# Designing a minibinder for a DUF1579 domain-containing protein from Burkholderiales

Target sequence: MEMIEPTEEHRWLQKFVGDWITESRMPGPDGKDEVFQGRETVKAVGPYWVQCLGTGEMPGGGEATMVLTLGYNVRTKRFVGTWMGSMMTELWVYDITREASGNVLTMAVEGPNMSGDGTALYRDVIELKGNDLRTLTSHMQGPDGNWTPFMMATYTRTGT

Starting binder: MTIDEMIEAAEEIAEESTNEYFKGVLETTARFAKKARRDGVAKEEWDENAEVLLVLVESAKGK

Predicted complex (target, then binder):
């Protein structure tokens, strides 16, 4: 069986591999954030995929387990990815674009709204800030069409 | 929509939500808005937080 030679996109995704601590923040009105702690282990799945297994505190209490899967499809020339969490049955299937800078993934999706009786538009933006730091900012589209952030997570690589 | 109306809406939507993550987001945002109302924060800071609360409430009401 002949394997496709990994592309630059596949090698770029390997930057996610490793162990991370997470702090997710909702900004408060007096400059004091509500902070939720977590961790994530990222493993390669062959040369083409990474799978990010996270655990952490939810807003309002309790713990969740989450899986983000990222890849790059050479046939379509598109990054691909899905997300699932232990607190819901929705599989989130992203439409992913990497920005020209090479360090930002914008992951767009239509998913359940906050009440669960309809849908809303979401944009999750991952930014790599060197080898040991990345952020994930979650946005929801407002009634005026603008994207409003409501959660920001910082991922810091743990020591060796 | 007034701040009191937004807070009430967020709490009602949170109570009805079947998604524990979104429930927590709504409850936390409403708590922030209540604190801002109580503390009388500056208009600029309030406008940022009110926008987040409004977007969450309006999106939850949308279909």
């Amino acid at each position: 069986m002949e394997m496709i030679e990994p592309t630059e996109e596949h090698r770029w995704l390997q930057k996610f591999v490793g162990d991370w601590i997470t702090e997710s923040r909702m900004p408060g009105p007096d400059g004091k954030d509500e902070v939720f702690q977590g961790r994530e282990t990222v493993k390669a799945v062959g040369p083409y995929w990474v799978q990010c297994l996270g655990t952490g505190e939810m807003p309002g209490g309790g713990e969740a387990t989450m899986v983000l899967t990222l890849g790059y499809n050479v046939r379509t020339k598109r990054f691909v990815g899905t997300w699932m969490g232990s607190m819901m049955t929705e599989l989130w299937v992203y439409d992913i674009t990497r920005e020209a800078s090479g360090n930002v993934l914008t992951m767009a999706v239509e998913g359940p709204n906050m009440s669960g009786d309809g849908t809303a538009l979401y944009r999750d933006v991952i930014e790599l800030k060197g080898n040991d730091l990345r952020t994930l900012t979650s946005h929801m589209q407002g009634p005026d069409g603008n994207w409003t952030p409501f959660m920001m997570a910082t991922y810091t690589r743990t020591g060796t | 929509m007034t701040i009191d109306e937004m807070i009430e809406a967020a709490e009602e939507i949170a109570e009805e939500s079947t998604n524990e993550y979104f429930k927590g987001v709504l409850e936390t945002t409403a708590r922030f808005a209540k604190k801002a109302r109580r503390d009388g924060v500056a208009k600029e800071e309030w406008d940022e937080n009110a926008e987040v609360l409004l977007v969450l409430v309006e999106s939850a009401k949308g279909k």

All structures and binding outcomes here are predictions, untested by experiment.

## K63Y

What does K63Y do at the binder's tip? The predicted effect is strongly negative. K63 only grazes target T119, and with tyrosine no reliable pose emerges. So slight a contact does not explain the loss.

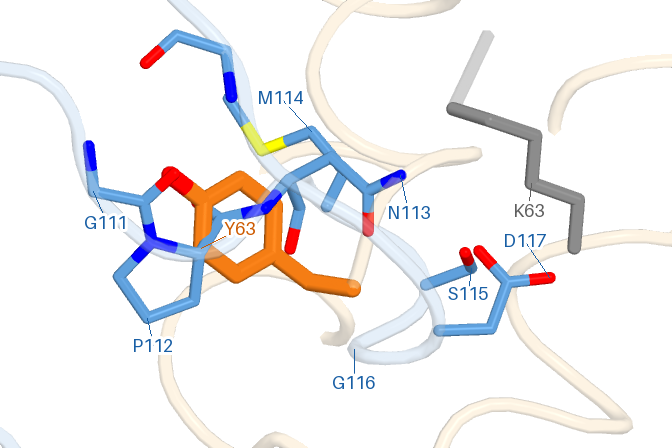
K63Y, overlaid on the earlier pose near target D117, with the old side chain gray, the new one orange and target residues blue. Only one of the repeated predictions is pictured each time, with dashes for its possible hydrogen bonds; the text goes by what most predictions agree on, which may be fewer bonds.

## F22Y

How does F22Y fare in helix 2? Predicted affinity falls sharply. F22 nestles against target W92, N113, M114 and Y122, whereas the tyrosine candidate has no dependable placement. This largely hydrophobic pocket may lack room for the hydroxyl.

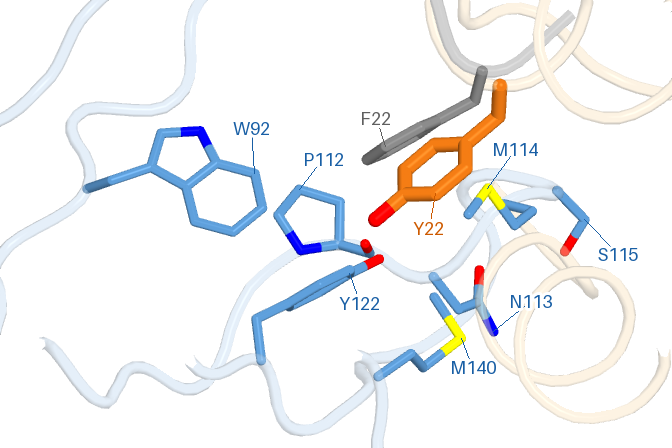
F22Y, overlaid on the earlier pose near target W92, M114 and Y122.

## N19E

What about N19E, in the loop before helix 2? The modelled interaction gets weaker. N19 rests on target M88, and with glutamate the pose becomes uncertain. A charge may sit poorly beside methionine.

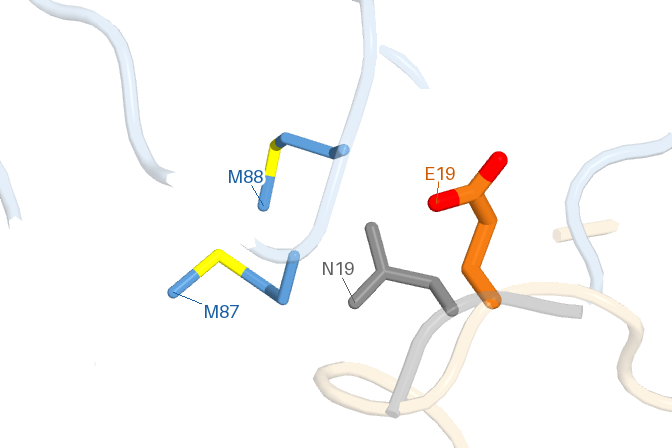
N19E, overlaid on the earlier pose beside target M87 and M88.

## A36G

What follows from A36G in helix 2? This candidate is predicted to bind much more tightly and becomes the working design. A36 presses on target P29, which glycine only brushes. Binder V41 now reaches P29 and F32 reaches target D30, although binder S17 loses its hydrogen bond to target M114. Removing the methyl plausibly lets this target loop settle closer.

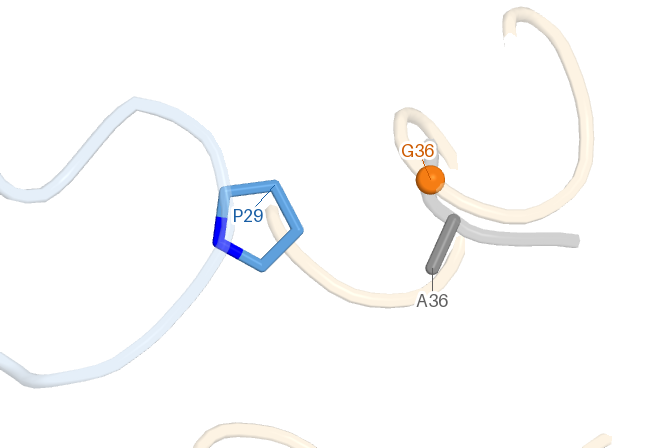
A36G beside target P29.

## F32I, E45M and E51N

How do F32I, E45M and E51N work together? The candidate is far inferior by the score. Binder F32 spreads across target M26 to G31 and E34, while isoleucine keeps only G28, P29 and E34. Binder M45 retains the contact with target P29, but N51 loses glutamate's hydrogen bond to target T148. Either loss could matter.

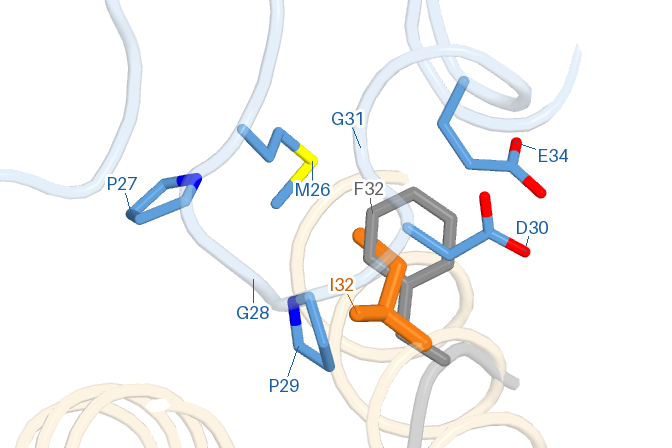
F32I against target M26 to G31 and E34.

## V55I

What does V55I bring to helix 3? Predicted affinity falls. Isoleucine keeps valine's contacts with target M140, G142 and T148 and adds Q141, so the contacts alone do not explain the decline.

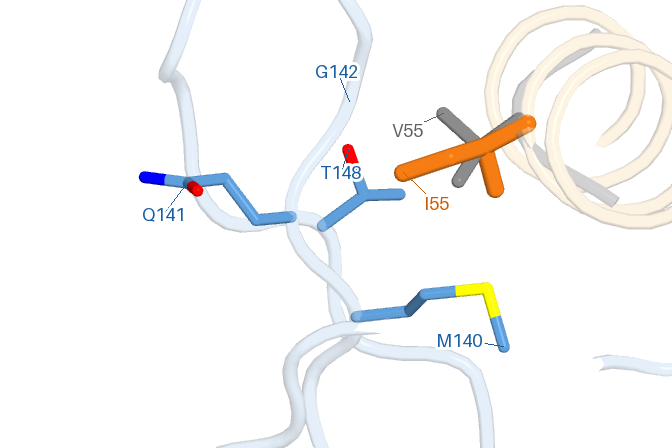
V55I near target M140, Q141, G142 and T148.

## N19E, G36A and L56A

What happens when N19E, G36A and L56A are combined? The modelled interaction gets much weaker. No trustworthy pose remains, where binder N19 had met target M88 and L56 had met target M114 and M140. N19E is already unfavorable alone and G36A undoes the earlier gain, so L56A cannot be singled out.

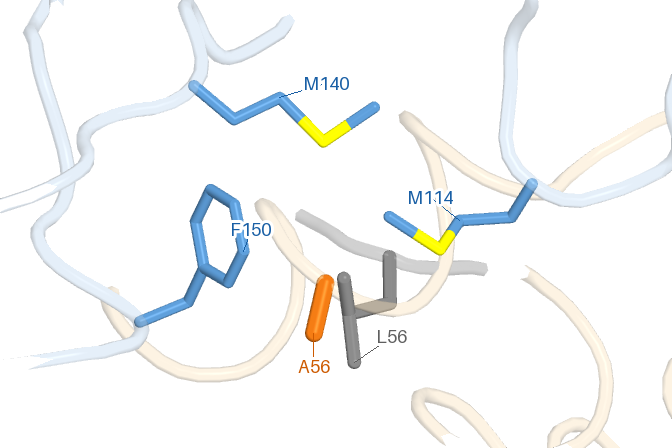
L56A, overlaid on the earlier pose near target M114, M140 and F150.

## Y21F

Does Y21F matter in helix 2? Predicted affinity is essentially unchanged, and the working design keeps tyrosine. Both rings lie against target M58, P59, M87 and M151, suggesting that the ring does the work and the hydroxyl is dispensable.

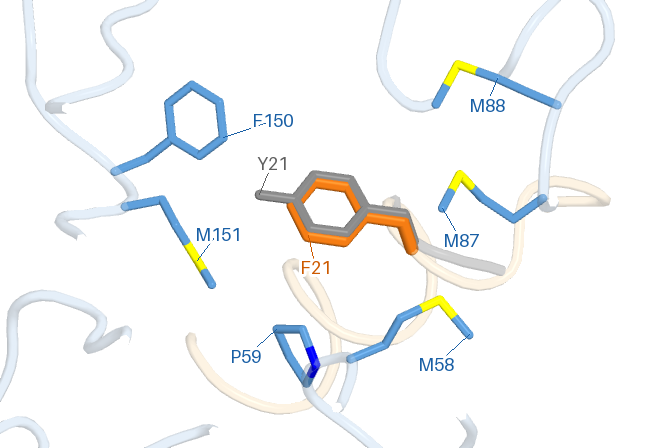
Y21F among target M58, P59, M87 and M151.

## E20R

What comes of E20R, a charge reversal next door? The predicted effect is neutral, so E20 stays. Both side chains touch target M58. Arginine adds a hydrogen bond to the backbone of target G61, with no evident benefit.

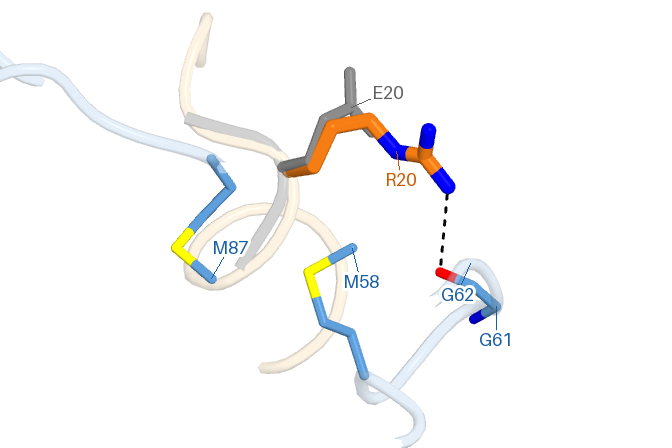
E20R near target M58 and G61.

## R31E, N49H and E58R

How does the binder take R31E, N49H and E58R? It is predicted to bind far more weakly. In the working design, R31 forms a salt bridge with target E34, while N49 and E58 touch target P29 and P143. The candidate has no convincing pose. Repulsion between binder E31 and target E34 is a plausible, though unisolated, cause.

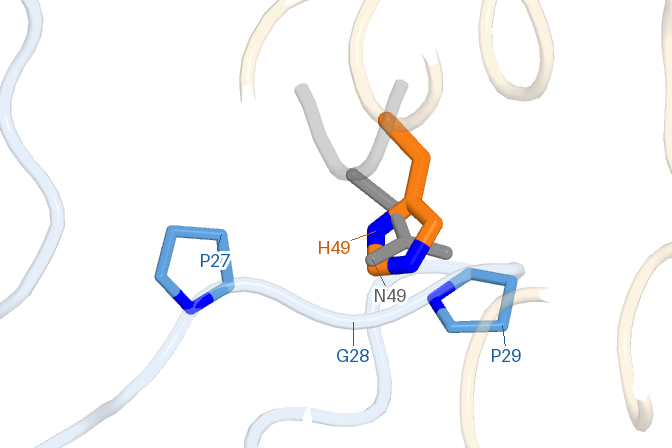
N49H near target P27, G28 and P29.

## E20Y, F32W and K63L

Where do E20Y, F32W and K63L lead? Predicted affinity drops steeply. Binder E20 touches target M58, F32 covers the loop around target P29, and K63 skims target D117, but the candidate cannot be placed reliably. Tryptophan may be too bulky for that loop, though the other changes could contribute.

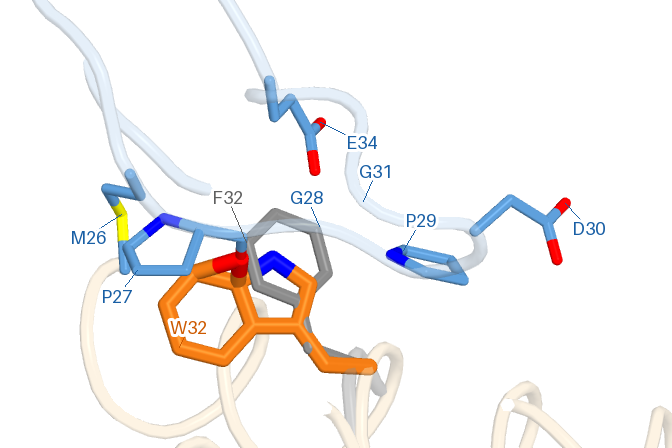
F32W against target M26 to G31 and E34.

## V25F

What is the effect of V25F in helix 2? The modelled interaction weakens greatly. V25 sits against target M26, and phenylalanine leaves the pose unresolved, perhaps because the ring crowds a space suited to valine.

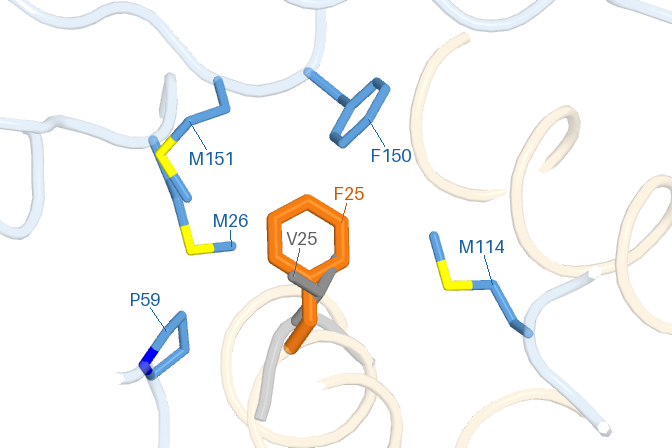
V25F among target M26, P59, M114, F150 and M151.

## I13V, F22W and K35A

What do I13V, F22W and K35A do jointly? By the score, the result is markedly inferior. Shortening binder I13 removes steady contact with target M114 and S115, and shortening K35 does the same at target D30. The pose shifts, and binder W22 leaves target W92, P112 and N113 for M140, F150 and a hydrogen bond to Y122. The larger ring may displace the binder, but its role is not isolated.

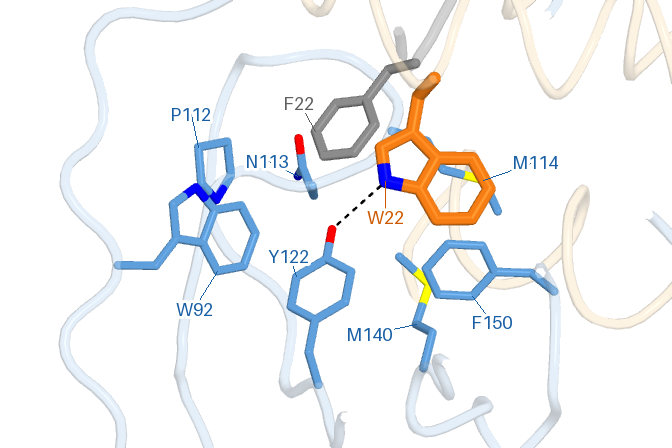
F22W among target W92, M114, Y122, M140 and F150.

## R31M, V41A and A60Q

How do R31M, V41A and A60Q turn out? Their predicted effect is heavily negative, and no clear pose survives. Binder M31 cannot form the salt bridge with target E34, A41 offers less surface to target P29, and Q60 adds bulk near target N113 and S115. Any of these could be responsible.

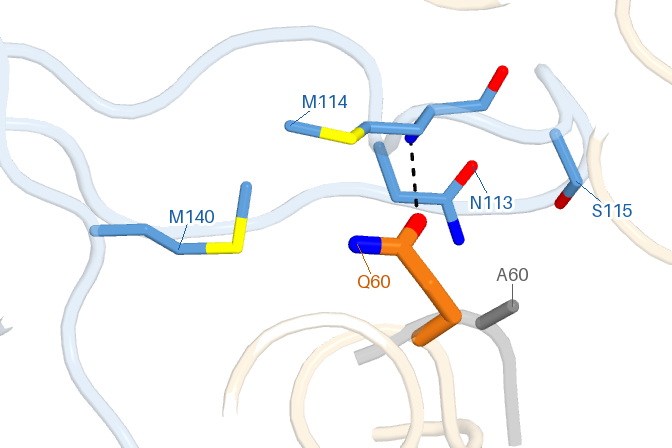
A60Q near target N113, M114 and S115.

## G36A, V52A and L56M

What results from G36A, V52A and L56M? The candidate is predicted to bind much more weakly. Binder A36 presses on target P29 again, while F32 loses target D30. Binder A52 gives up valine's contact with target P27, and M56 adds target F150 to leucine's M114 and M140. The restored methyl is a likely contributor, given the result of A36G alone.

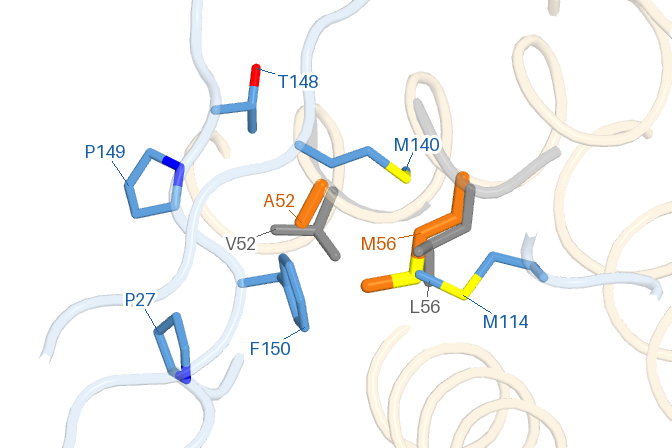
L56M and V52A near target P27, M114, M140, T148 and F150.

## F32Y, V52S and L56A

What about F32Y, V52S and L56A? Predicted affinity rises, and all three changes enter the working design. Binder Y32 still covers target M26 to P29 and adds a hydrogen bond to the backbone of E34. In helix 3, S52 meets target T148 instead of P27, and A56 keeps M140 but releases M114. The pose shifts, bringing binder W46 onto target P29. Smaller side chains may let this helix reseat, but no change can be credited alone.

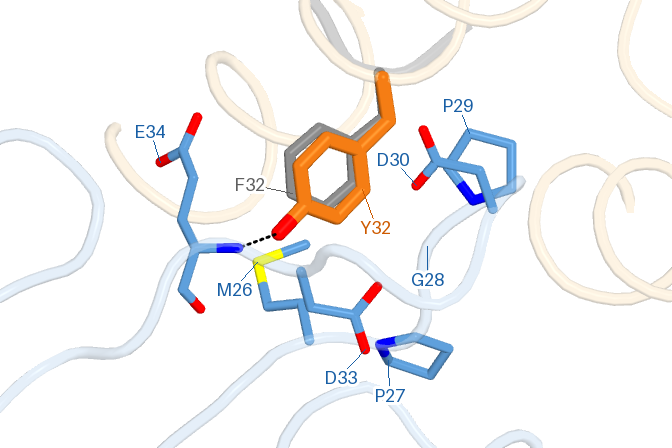
F32Y beside target M26 to D30, D33 and E34.

## The resulting design

The best design carries F32Y, A36G, V52S and L56A. It is far superior to the start by the score, with a confidently predicted interface.

Final binder: MTIDEMIEAAEEIAEESTNEYFKGVLETTARYAKKGRRDGVAKEEWDENAESLLVAVESAKGK

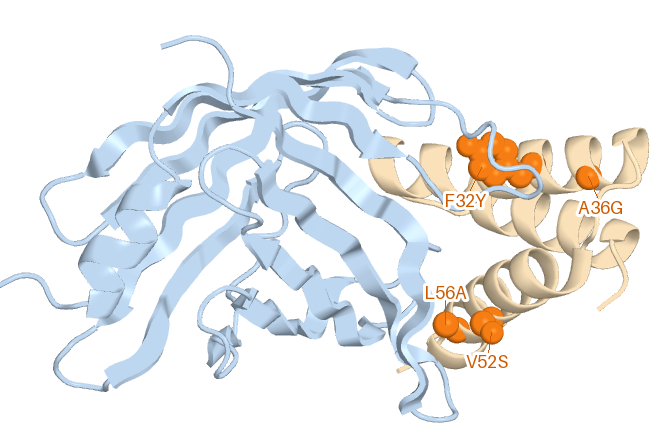
The final complex, with the target pale blue, the binder pale orange and the changed side chains as orange spheres.

## What this target wants from a binder

The predictions favor hydrophobic side chains of the proper size on helix 2: tyrosine or phenylalanine at 21 against target M58, P59 and M87, phenylalanine at 22 beside target W92, M114 and Y122, and valine at 25 against target M26.

Around target P29, they favor glycine at binder position 36, the only isolated gain, and phenylalanine or tyrosine at 32. Binder R31 and K35 supply positive charges for target E34 and D30. On helix 3, small residues at 52 and 56 suit the final pose alongside Y32, with L53 and V57 covering target M114 and M140.

The predictions argue against F22Y, V25F, V55I, N19E and K63Y, each unfavorable alone. Replacing binder R31, or putting isoleucine or tryptophan at 32, also looks risky, though that evidence comes only from combined changes.